User: Which surface does this antibody Fv cover? The target is NADH dehydrogenase [ubiquinone] 1 alpha subcomplex assembly factor 3 from Glomeromycetes, possibly one domain of it.

Target: MASAFHNMFDDSATRSVTLVKQIRDDGFLLSSNVRLFGPVILLNGDVFLWDVPQNSKLSDEWNVDFMKIFEVIVPKPELLIVGTGKSIVPIAPKIRQYIHKLGMQIEILDTKNASSTFNVLTEEGRRVAAALLPLKPTSARTGKAL

Starting design: VH: QVQLQESGPGLVKPSETLSLTCTVSGFSDSILGDHWVRQAPGKGLEWLGVIFFDDYTHYNTPFTSRLTISVDTSKNQFSLKLSSVTAADTAVYYCARRQGRRGLHWGQGTLVTVSS VL: EIVLTQSPDFQSVTPKEKVTITCRASQSFYSIFHWYQQKPDQSPKLLIKHATKLASGIPSRFSGSGSGTDFTLTINSLEAEDAATYYCQQRYGGPITFGQGTKLEIK

Predicted structure:
């Protein structure tokens, strides 16, 4: 009983967090030692495969349907960090507007910057989610190059 | 329990390269970033840069052309090289590693003097 | 680039008085805001985390407030041992920004 109460209020809280441990060309290695191929969403300590277009015209190919998990998730993160791969690629303004309508903020970064930013903010206790493209287009369904 | 120790020459000649190593002892994971910060005598703290994933760096803008931060994970060390130094680079240099929610763990600092 | 501007740069203070130090950020996107205390010849010590929470072992006379771009560190009854330089820090992911520092001396 005493140790349970102590742990509940400890600054070094033992809550399991999932961080990006390694960024590979075709995916990610997480701090849980889970290896994933293709795009991923990191959200509320969980990881989800994210089946989205990965070409250079994300502003044309992405629509709000690819962001629908954030509409239904509870609690909502304060910030969504999007990693667009090896370099920053613009996304459609309607996606920013959709995320803002859900009461969230959104940042668009290259995947390495997105991953490092997600890791640090998560460890600081901020409620942040990541939606990350791998460095090279890779199918979330098959794990093979596109 | 985690300790960071800076090491390297305390005196560097102008135009040469300042080189420091930070050795981390105790169990520690480096995925939250390894930092270098300096403090010139009588001045404030100046963040120099950070390295993630052994190869992803952010350098403070004034230092982008002169600064290299690198990691040797086999030795649990990370290093600083600052090229073309001048007297303005005289400072106490701190290394720091992010450790969970406890913020940065700082080394004790090492004074590097740039002088002829 | 985020710039943190502290005020004042220097203050000479009588013991037991209330001291207020301010820090203004040029922008504030989901950033983490901390206050550090540094005594001469020592490494910086975390004082206030997340703008308002006392770090472990810090006396309750210290408090932090503010959000967005305007932050305040308060020492409600100054002790002689509080003579130090105080820095605000903001970070967004990897990069760190420090304020220029506020030096407190005891009269």
């Amino acid at each position: 009983m005493a140790s349970a109460f102590h742990n509940m209020f400890d600054d070094s809280a033992t809550r399991s967090v999932t961080l990006v441990k390694q960024i590979r060309d075709d995916g990610f290695l997480l701090s849980s030692n889970v290896r994933l191929f293709g795009p991923v969403i990191l959200l509320n300590g969980d990881v989800f495969l994210w089946d989205v277009p990965q070409n250079s015209k994300l502003s044309d190919e992405w629509n709000v349907d690819f962001m629908k998990i954030f509409e239904v998730i509870v609690p909502k993160p304060e910030l969504l960090i999007v990693g667009t791969g090896k370099s920053i690629v613009p996304i459609a303004p309607k996606i920013r507007q959709y995320i803002h309508k859900l009461g969230m903020q959104i940042e668009i970064l290259d995947t390495k910057n997105a991953s490092s930013t997600f890791n640090v903010l998560t460890e600081e206790g901020r409620r942040v989610a990541a939606a990350l493209l791998p460095l090279k287009p890779t199918s979330a369904r098959t794990g093979k190059a596109l | 329990q985690v300790q960071l120790q800076e090491s390297g020459p305390g005196l560097v000649k102008p135009s040469e390269t300042l080189s420091l190593t930070c050795t981390v002892s105790g169990f520690s994971d480096s995925i939250l970033g390894d930092h270098w910060v300096r403090q010139a005598p009588g001045k404030g703290l100046e963040w120099l840069g950070v390295i993630f994933f052994d190869d992803y760096t952010h350098y403070n803008t004034p230092f982008t052309s002169r600064l290299t931060i690198s990691v040797d994970t086999s030795k649990n060390q990370f290093s600083l090289k600052l090229s073309s130094v001048t007297a303005a680079d005289t400072a106490v240099y701190y290394c720091a590693r992010r450790q969970g929610r406890r913020g940065l763990h700082w080394g004790q600092g090492t004074l590097v003097t740039v002088s002829s | 680039e985020i710039v943190l501007t502290q005020s004042p740069d220097f203050q000479s203070v009588t013991p037991k008085e209330k001291v207020t130090i301010t820090c203004r950020a040029s922008q504030s996107f989901y950033s983490i805001f901390h206050w550090y205390q540094q005594k001469p010849d020592q490494s910086p010590k975390l004082l206030i985390k997340h703008a308002t929470k006392l770090a472990s072992g810090i006396p309750s006379r210290f408090s932090g407030s503010g959000s967005g771009t305007d932050f305040t560190l308060t020492i409600n009854s100054l002790e002689a041992e509080d003579a130090a330089t105080y820095y605000c820090q903001q970070r967004y992911g990897g990069p760190i920004t420090f304020g220029q520092g506020t030096k407190l001396e005891i009269k």

Expert: It covers the target's helical stretch from Lys112 to Glu124, with nearby strands and loops. VH reaches the patch around target Lys21 and Ile23, and VL the patch around Leu79 and Glu107. Every structure and binding outcome here is a computed prediction, not a measurement. Numbering runs sequentially along each chain.

User: What happens with VH leucine 32 to histidine plus phenylalanine 53 to asparagine?

Expert: Leu32 rests against target Asn119 and Glu123, and Phe53 sits among target Val20, Lys21, Ile23, Ser115 and Ser116. The mutant scores far below the start and has no reliable pose. Two polar replacements probably sacrifice nonpolar packing, though their effects cannot be separated.

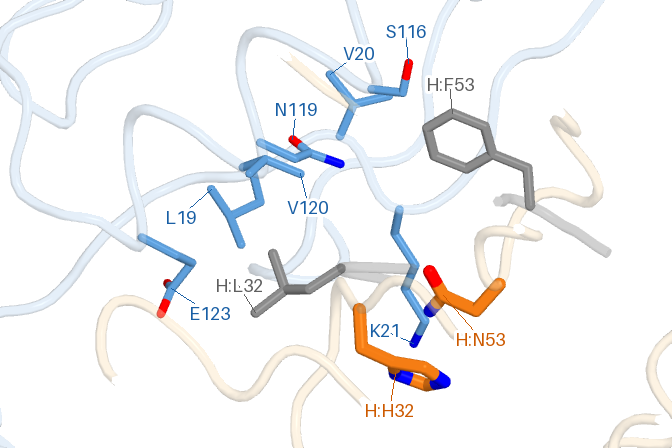
VH leucine 32 to histidine and phenylalanine 53 to asparagine are overlaid on the earlier pose, with old side chains gray, new ones orange and target residues, including Lys21 and Asn119, blue. Dashes in these pictures mark polar contacts in a single prediction; the text counts only contacts that most of the models share.

User: And VH tyrosine 56 to glutamate?

Expert: Tyr56 lies against target Lys112, Asn113 and Ser116. Predicted binding is greatly reduced, and the binder cannot be placed with confidence. Despite the nearby lysine, a carboxylate seems a poor substitute for the ring.

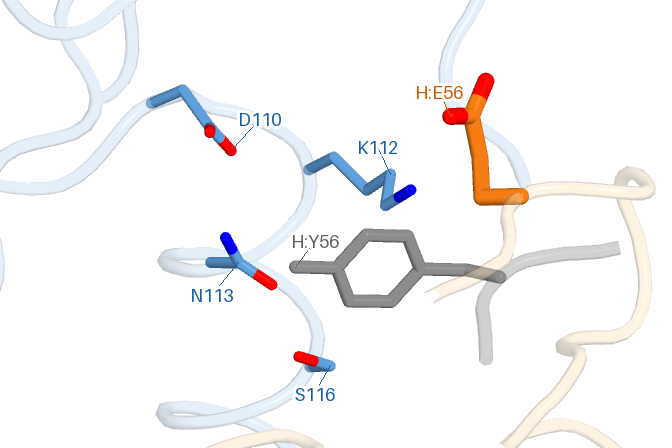
VH tyrosine 56 to glutamate appears beside target Asp110, Lys112 and Asn113.

User: What about VH isoleucine 31 to histidine with phenylalanine 53 to tyrosine?

Expert: Ile31 touches target Leu19 and Lys21, adjoining the Phe53 site. This pair comes out far behind in the prediction, with no dependable pose. The added hydroxyl may fit badly, or histidine may spoil the neighbouring packing.

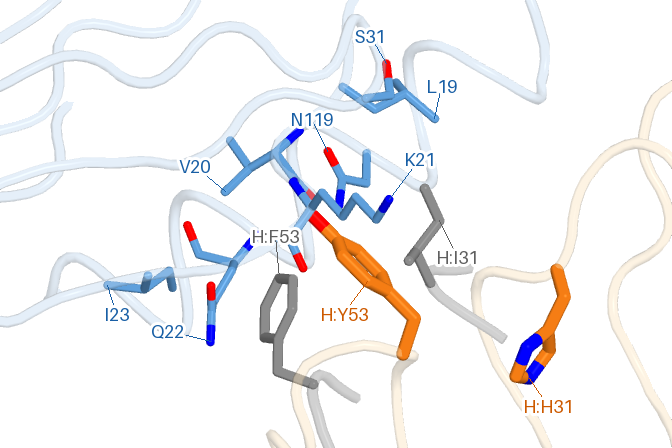
VH isoleucine 31 to histidine and phenylalanine 53 to tyrosine are overlaid on the earlier pose near target Leu19, Lys21 and Ile23.

User: VH phenylalanine 52 to asparagine with glycine 100 to asparagine?

Expert: Phe52 covers target Ser116 and Val120, while Gly100 grazes target Glu123. The mutant scores far below the start. Its placement is uncertain, so the contacts cannot say which mutation is responsible.

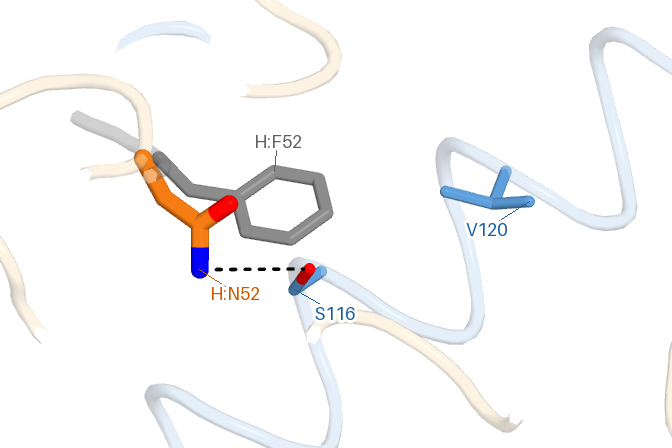
VH phenylalanine 52 to asparagine is shown with target Ser116 and Val120.

User: How does VL phenylalanine 29 to lysine fare?

Expert: Phe29 only brushes target Glu107. Predicted binding is improved, making this the current lead. Lys29 forms a salt bridge with Glu107, and VL Arg91 gains contact with target Val120. A positive charge probably suits this acidic spot better than a loosely engaged ring.

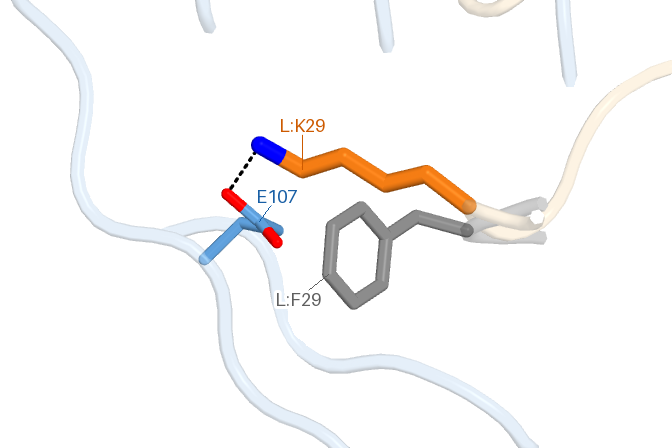
VL phenylalanine 29 to lysine appears beside target Glu107.

User: And VH phenylalanine 52 to valine with VL histidine 50 to arginine?

Expert: Phe52 meets target Ser116 and Val120, and His50 hydrogen-bonds to the side chain and backbone of target Glu124. The pair comes out ahead in the prediction, and both mutations are kept. Arg50 makes a salt bridge with Glu124, whereas Val52 hardly reaches Ser116. The charge pair may outweigh the lost packing, but neither mutation is tested alone.

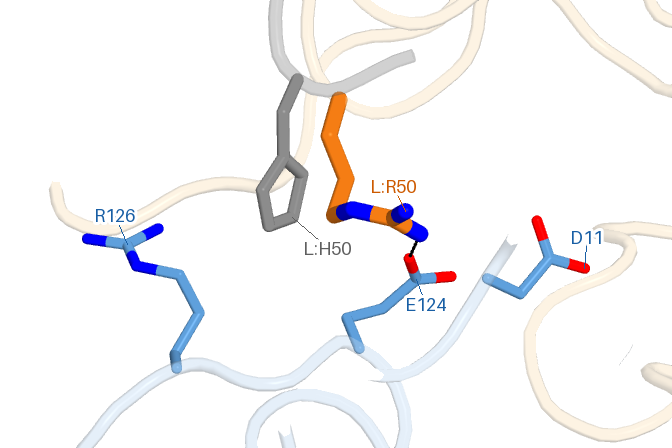
VL histidine 50 to arginine is shown with target Asp11, Glu124 and Arg126.

User: What about VH phenylalanine 53 to threonine with glycine 100 to tyrosine?

Expert: Phe53 still spans the target's strand and helix, and Gly100 skims target Glu123 and Glu124. Predicted binding is sharply reduced, and no trustworthy pose emerges. Threonine may underfill the site, or tyrosine may crowd its loop.

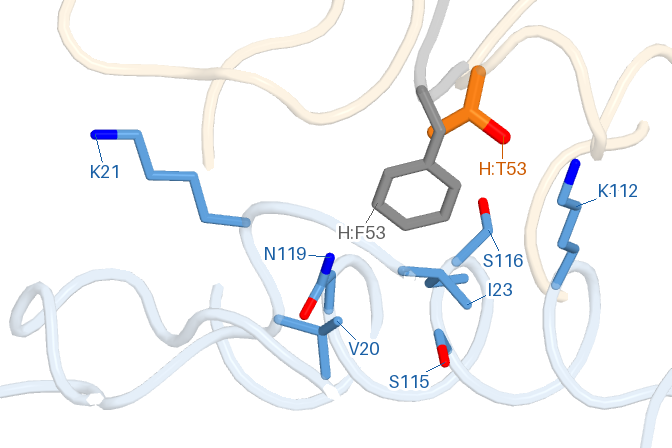
VH phenylalanine 53 to threonine is overlaid on the earlier pose near target Val20, Ile23 and Ser115.

User: VH tyrosine 56 to histidine with VL lysine 29 to tyrosine?

Expert: In the current lead, Tyr56 rests on target Lys112 and Asn113, and Lys29 now only grazes target Glu107. The mutant comes out behind in the prediction. His56 keeps both neighbours, it and VH His58 hydrogen-bond to Asn113, and Tyr29 brushes Glu107. These contacts do not explain the drop, though the smaller ring or the lost charge might.

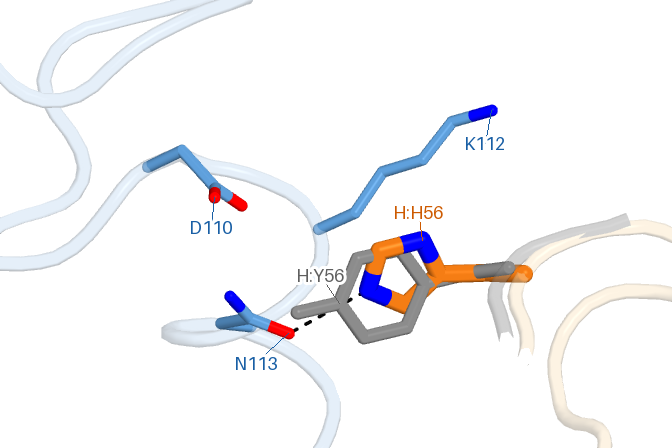
VH tyrosine 56 to histidine appears with target Asp110, Lys112 and Asn113.

User: And VH phenylalanine 53 to alanine with glycine 100 to tyrosine?

Expert: Phe53 fills the site between target Ile23 and Ser116, while Gly100 just reaches target Glu123 and Glu124. This scores far below the current lead, without a settled pose. Losing the ring is a plausible cause, though Tyr100, shared with the threonine mutant, could explain both results.

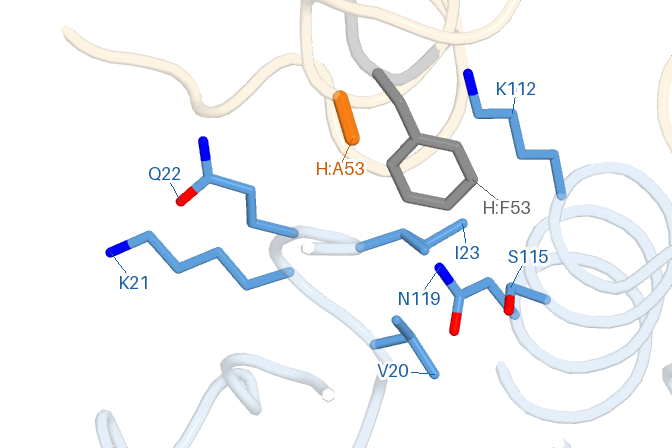
VH phenylalanine 53 to alanine is shown among target Val20, Lys21, Ile23 and Ser115.

User: How does VH isoleucine 31 to valine with tyrosine 56 to asparagine fare?

Expert: Ile31 leans on target Leu19 and Lys21, and Tyr56 on target Lys112 and Asn113. Predicted binding is much reduced. Val31 makes no consistent contact, and although Asn56 hydrogen-bonds to the Lys112 backbone, VH Asp55 loses its salt bridge to that lysine. VH Phe53 also trades target Ser116 for Gln22, suggesting that the shorter side chains let VH shift.

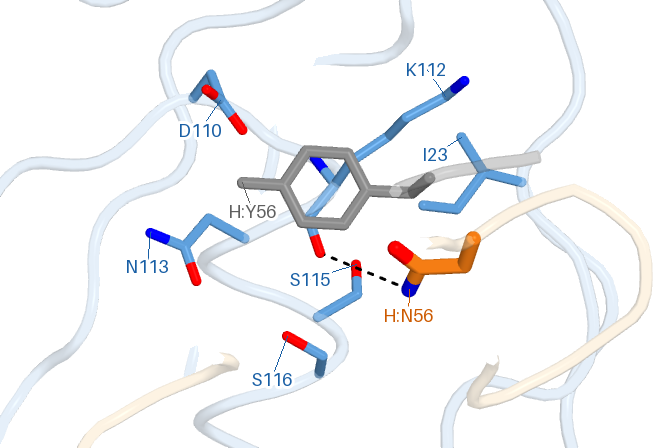
VH tyrosine 56 to asparagine appears near target Lys112, Asn113 and Ser116.

User: What about VL arginine 50 to lysine with glycine 93 to alanine?

Expert: Arg50 forms its salt bridge with target Glu124, and Gly93 skims target Thr117 and Val120. The pair scores below the current lead. Lys50 hydrogen-bonds to the Glu124 backbone without a salt bridge, and Ala93 makes only faint contact. Arginine may reach the carboxylate better, but the alanine could also contribute.

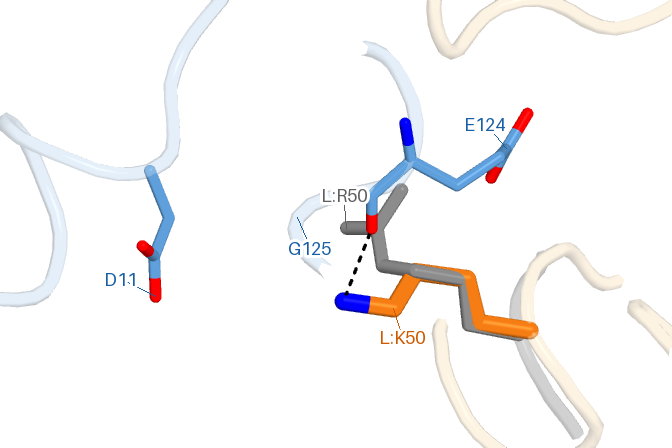
VL arginine 50 to lysine is shown with target Asp11, Glu124 and Gly125.

User: And VL serine 31 to glutamine with arginine 91 to threonine?

Expert: Ser31 makes a backbone hydrogen bond with target Arg126, and Arg91 lies against target Val120. Predicted binding is improved, so both mutations join the current lead. Gln31 keeps the hydrogen bond, while Thr91 scarcely meets Val120. VH Arg98 shifts its packing from target Glu124 to Val120, and VL Tyr92 gains target Leu79, although VL Lys49 loses a salt bridge to target Asp11. Removing the bulky arginine may let its neighbours settle, but the credit cannot be assigned to either mutation.

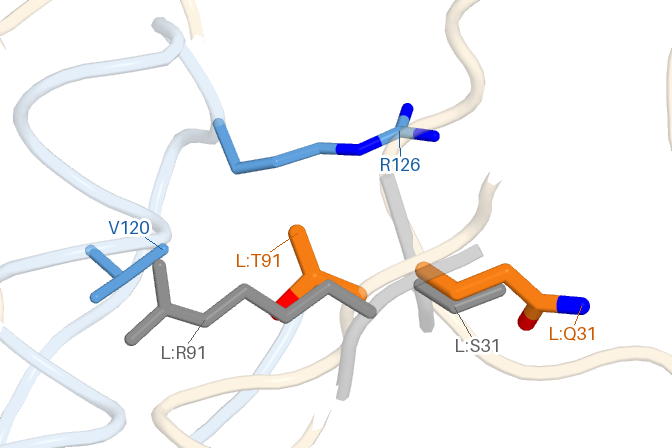
VL serine 31 to glutamine and arginine 91 to threonine appear with target Val120 and Arg126.

User: What happens with VH tyrosine 56 to arginine?

Expert: Tyr56 still covers target Lys112 and Asn113. The mutant comes out far behind in the prediction. Arg56 touches only Lys112, the salt bridge from VH Asp55 disappears, and VH Ile31 leaves target Leu19 and Lys21. Repulsion from Lys112 may unsettle this whole side of the interface.

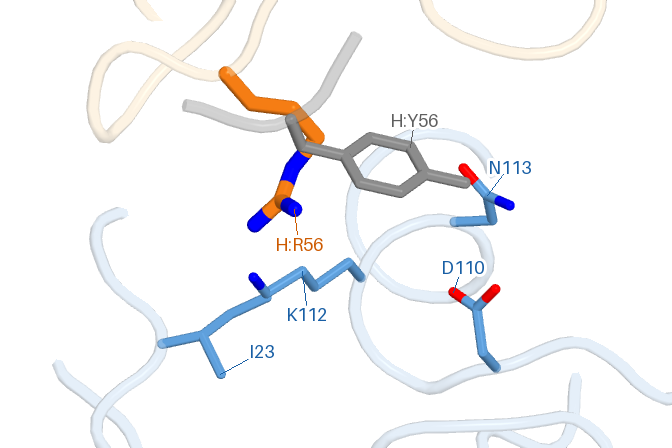
VH tyrosine 56 to arginine is shown near target Ile23, Lys112 and Asn113.

User: And VH tyrosine 56 to asparagine on its own?

Expert: The same contacts with target Lys112 and Asn113 are involved. Predicted binding is reduced. Asn56 retains only Lys112, probably because a small amide covers less surface than the ring. The larger drop alongside VH Val31 hints that Ile31 matters too, though that mutant has a different parent.

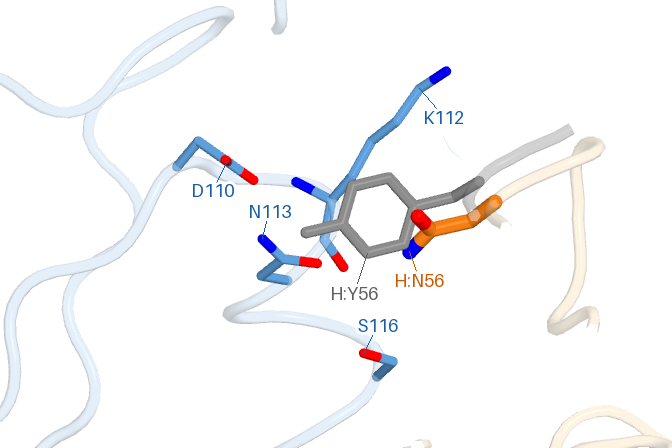
VH tyrosine 56 to asparagine appears beside target Asp110, Lys112 and Asn113.

User: VH leucine 32 to glycine with tyrosine 56 to leucine?

Expert: Leu32 now meets target Asn119, Val120 and Glu123, with Tyr56 on target Lys112 and Asn113. This scores far below the current lead. Gly32 merely grazes Glu123, and Leu56 contacts target Ile23 and Lys112. VH Arg101 no longer sits near the like-charged target Arg15, but lost packing along the helix probably outweighs any relief.

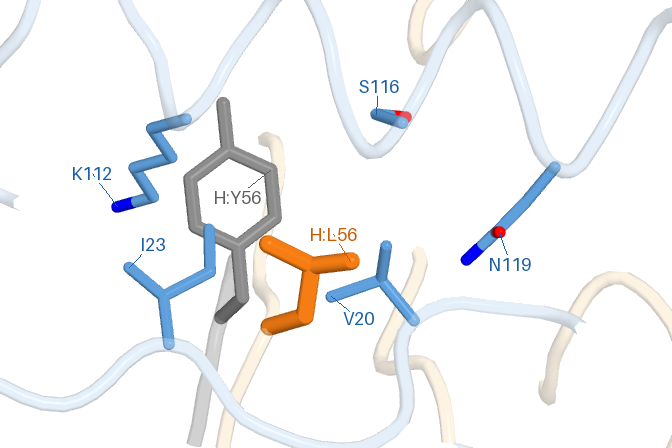
VH tyrosine 56 to leucine is shown near target Ile23 and Lys112, with the old binder overlaid on the new pose.

User: What about VH tyrosine 56 to asparagine with glycine 100 to leucine?

Expert: Tyr56 lies on target Lys112 and Asn113, and Gly100 brushes target Glu123 and Glu124. The pair comes out behind in the prediction. Asn56 touches Lys112 and hydrogen-bonds to Asn113, Leu100 rests on Glu123, and VH Arg101 gains a backbone hydrogen bond with Glu123. These additions apparently do not make up for the missing tyrosine.

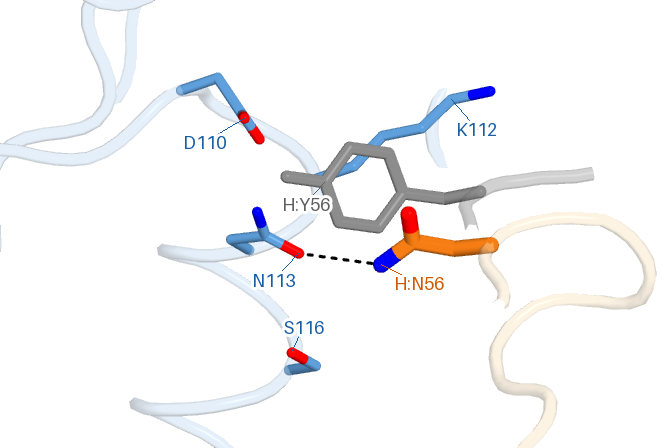
VH tyrosine 56 to asparagine is shown with target Asp110, Lys112, Asn113 and Ser116.

User: Which design ranks highest overall?

Expert: It combines VH phenylalanine 52 to valine with four VL mutations: phenylalanine 29 to lysine, serine 31 to glutamine, histidine 50 to arginine and arginine 91 to threonine. It scores far above the start, and its interface is predicted with confidence.

Final design: VH: QVQLQESGPGLVKPSETLSLTCTVSGFSDSILGDHWVRQAPGKGLEWLGVIVFDDYTHYNTPFTSRLTISVDTSKNQFSLKLSSVTAADTAVYYCARRQGRRGLHWGQGTLVTVSS VL: EIVLTQSPDFQSVTPKEKVTITCRASQSKYQIFHWYQQKPDQSPKLLIKRATKLASGIPSRFSGSGSGTDFTLTINSLEAEDAATYYCQQTYGGPITFGQGTKLEIK

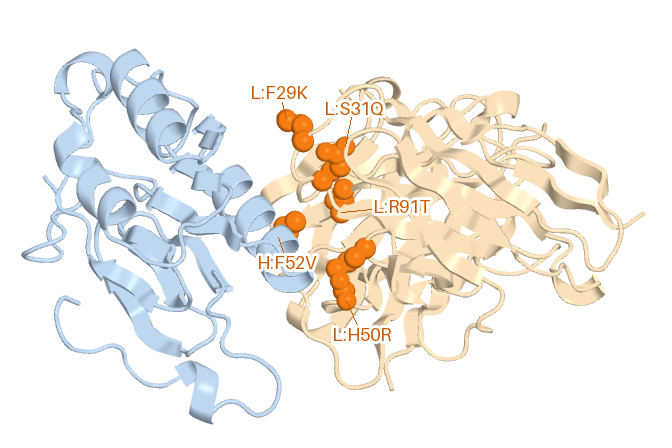
The whole final complex shows the target in pale blue and the binder in pale orange, with side chains that differ from the start as orange spheres.

User: What does this target want from a binder?

Expert: The predictions favor nonpolar and aromatic packing along the helix and its neighbouring strands. In VH, that means Phe53 between target Ile23 and Ser116, Ile31 on Leu19 and Lys21, and Leu32 on Asn119, Val120 and Glu123, although these positions are only mutated in pairs. The evidence is clearest for VH Tyr56 on target Lys112 and Asn113, where every mutant scores below its parent. VL Tyr30, Ile32 and Tyr92 cover the region around target Leu79 and Leu121, but are never varied.

Around that packing, the predictions favor complementary charges: VH Asp55 against target Lys112, VH Arg98 and VL Arg50 against target Glu124, and VL Lys29 near target Glu107, though that last salt bridge does not persist. Smaller residues are accommodated at VH 52 and VL 91, as valine and threonine alongside their partner mutations. The predictions argue against shrinking VH 31, 32 or 53 or making them polar, and against replacing VH Tyr56, especially with a charged residue.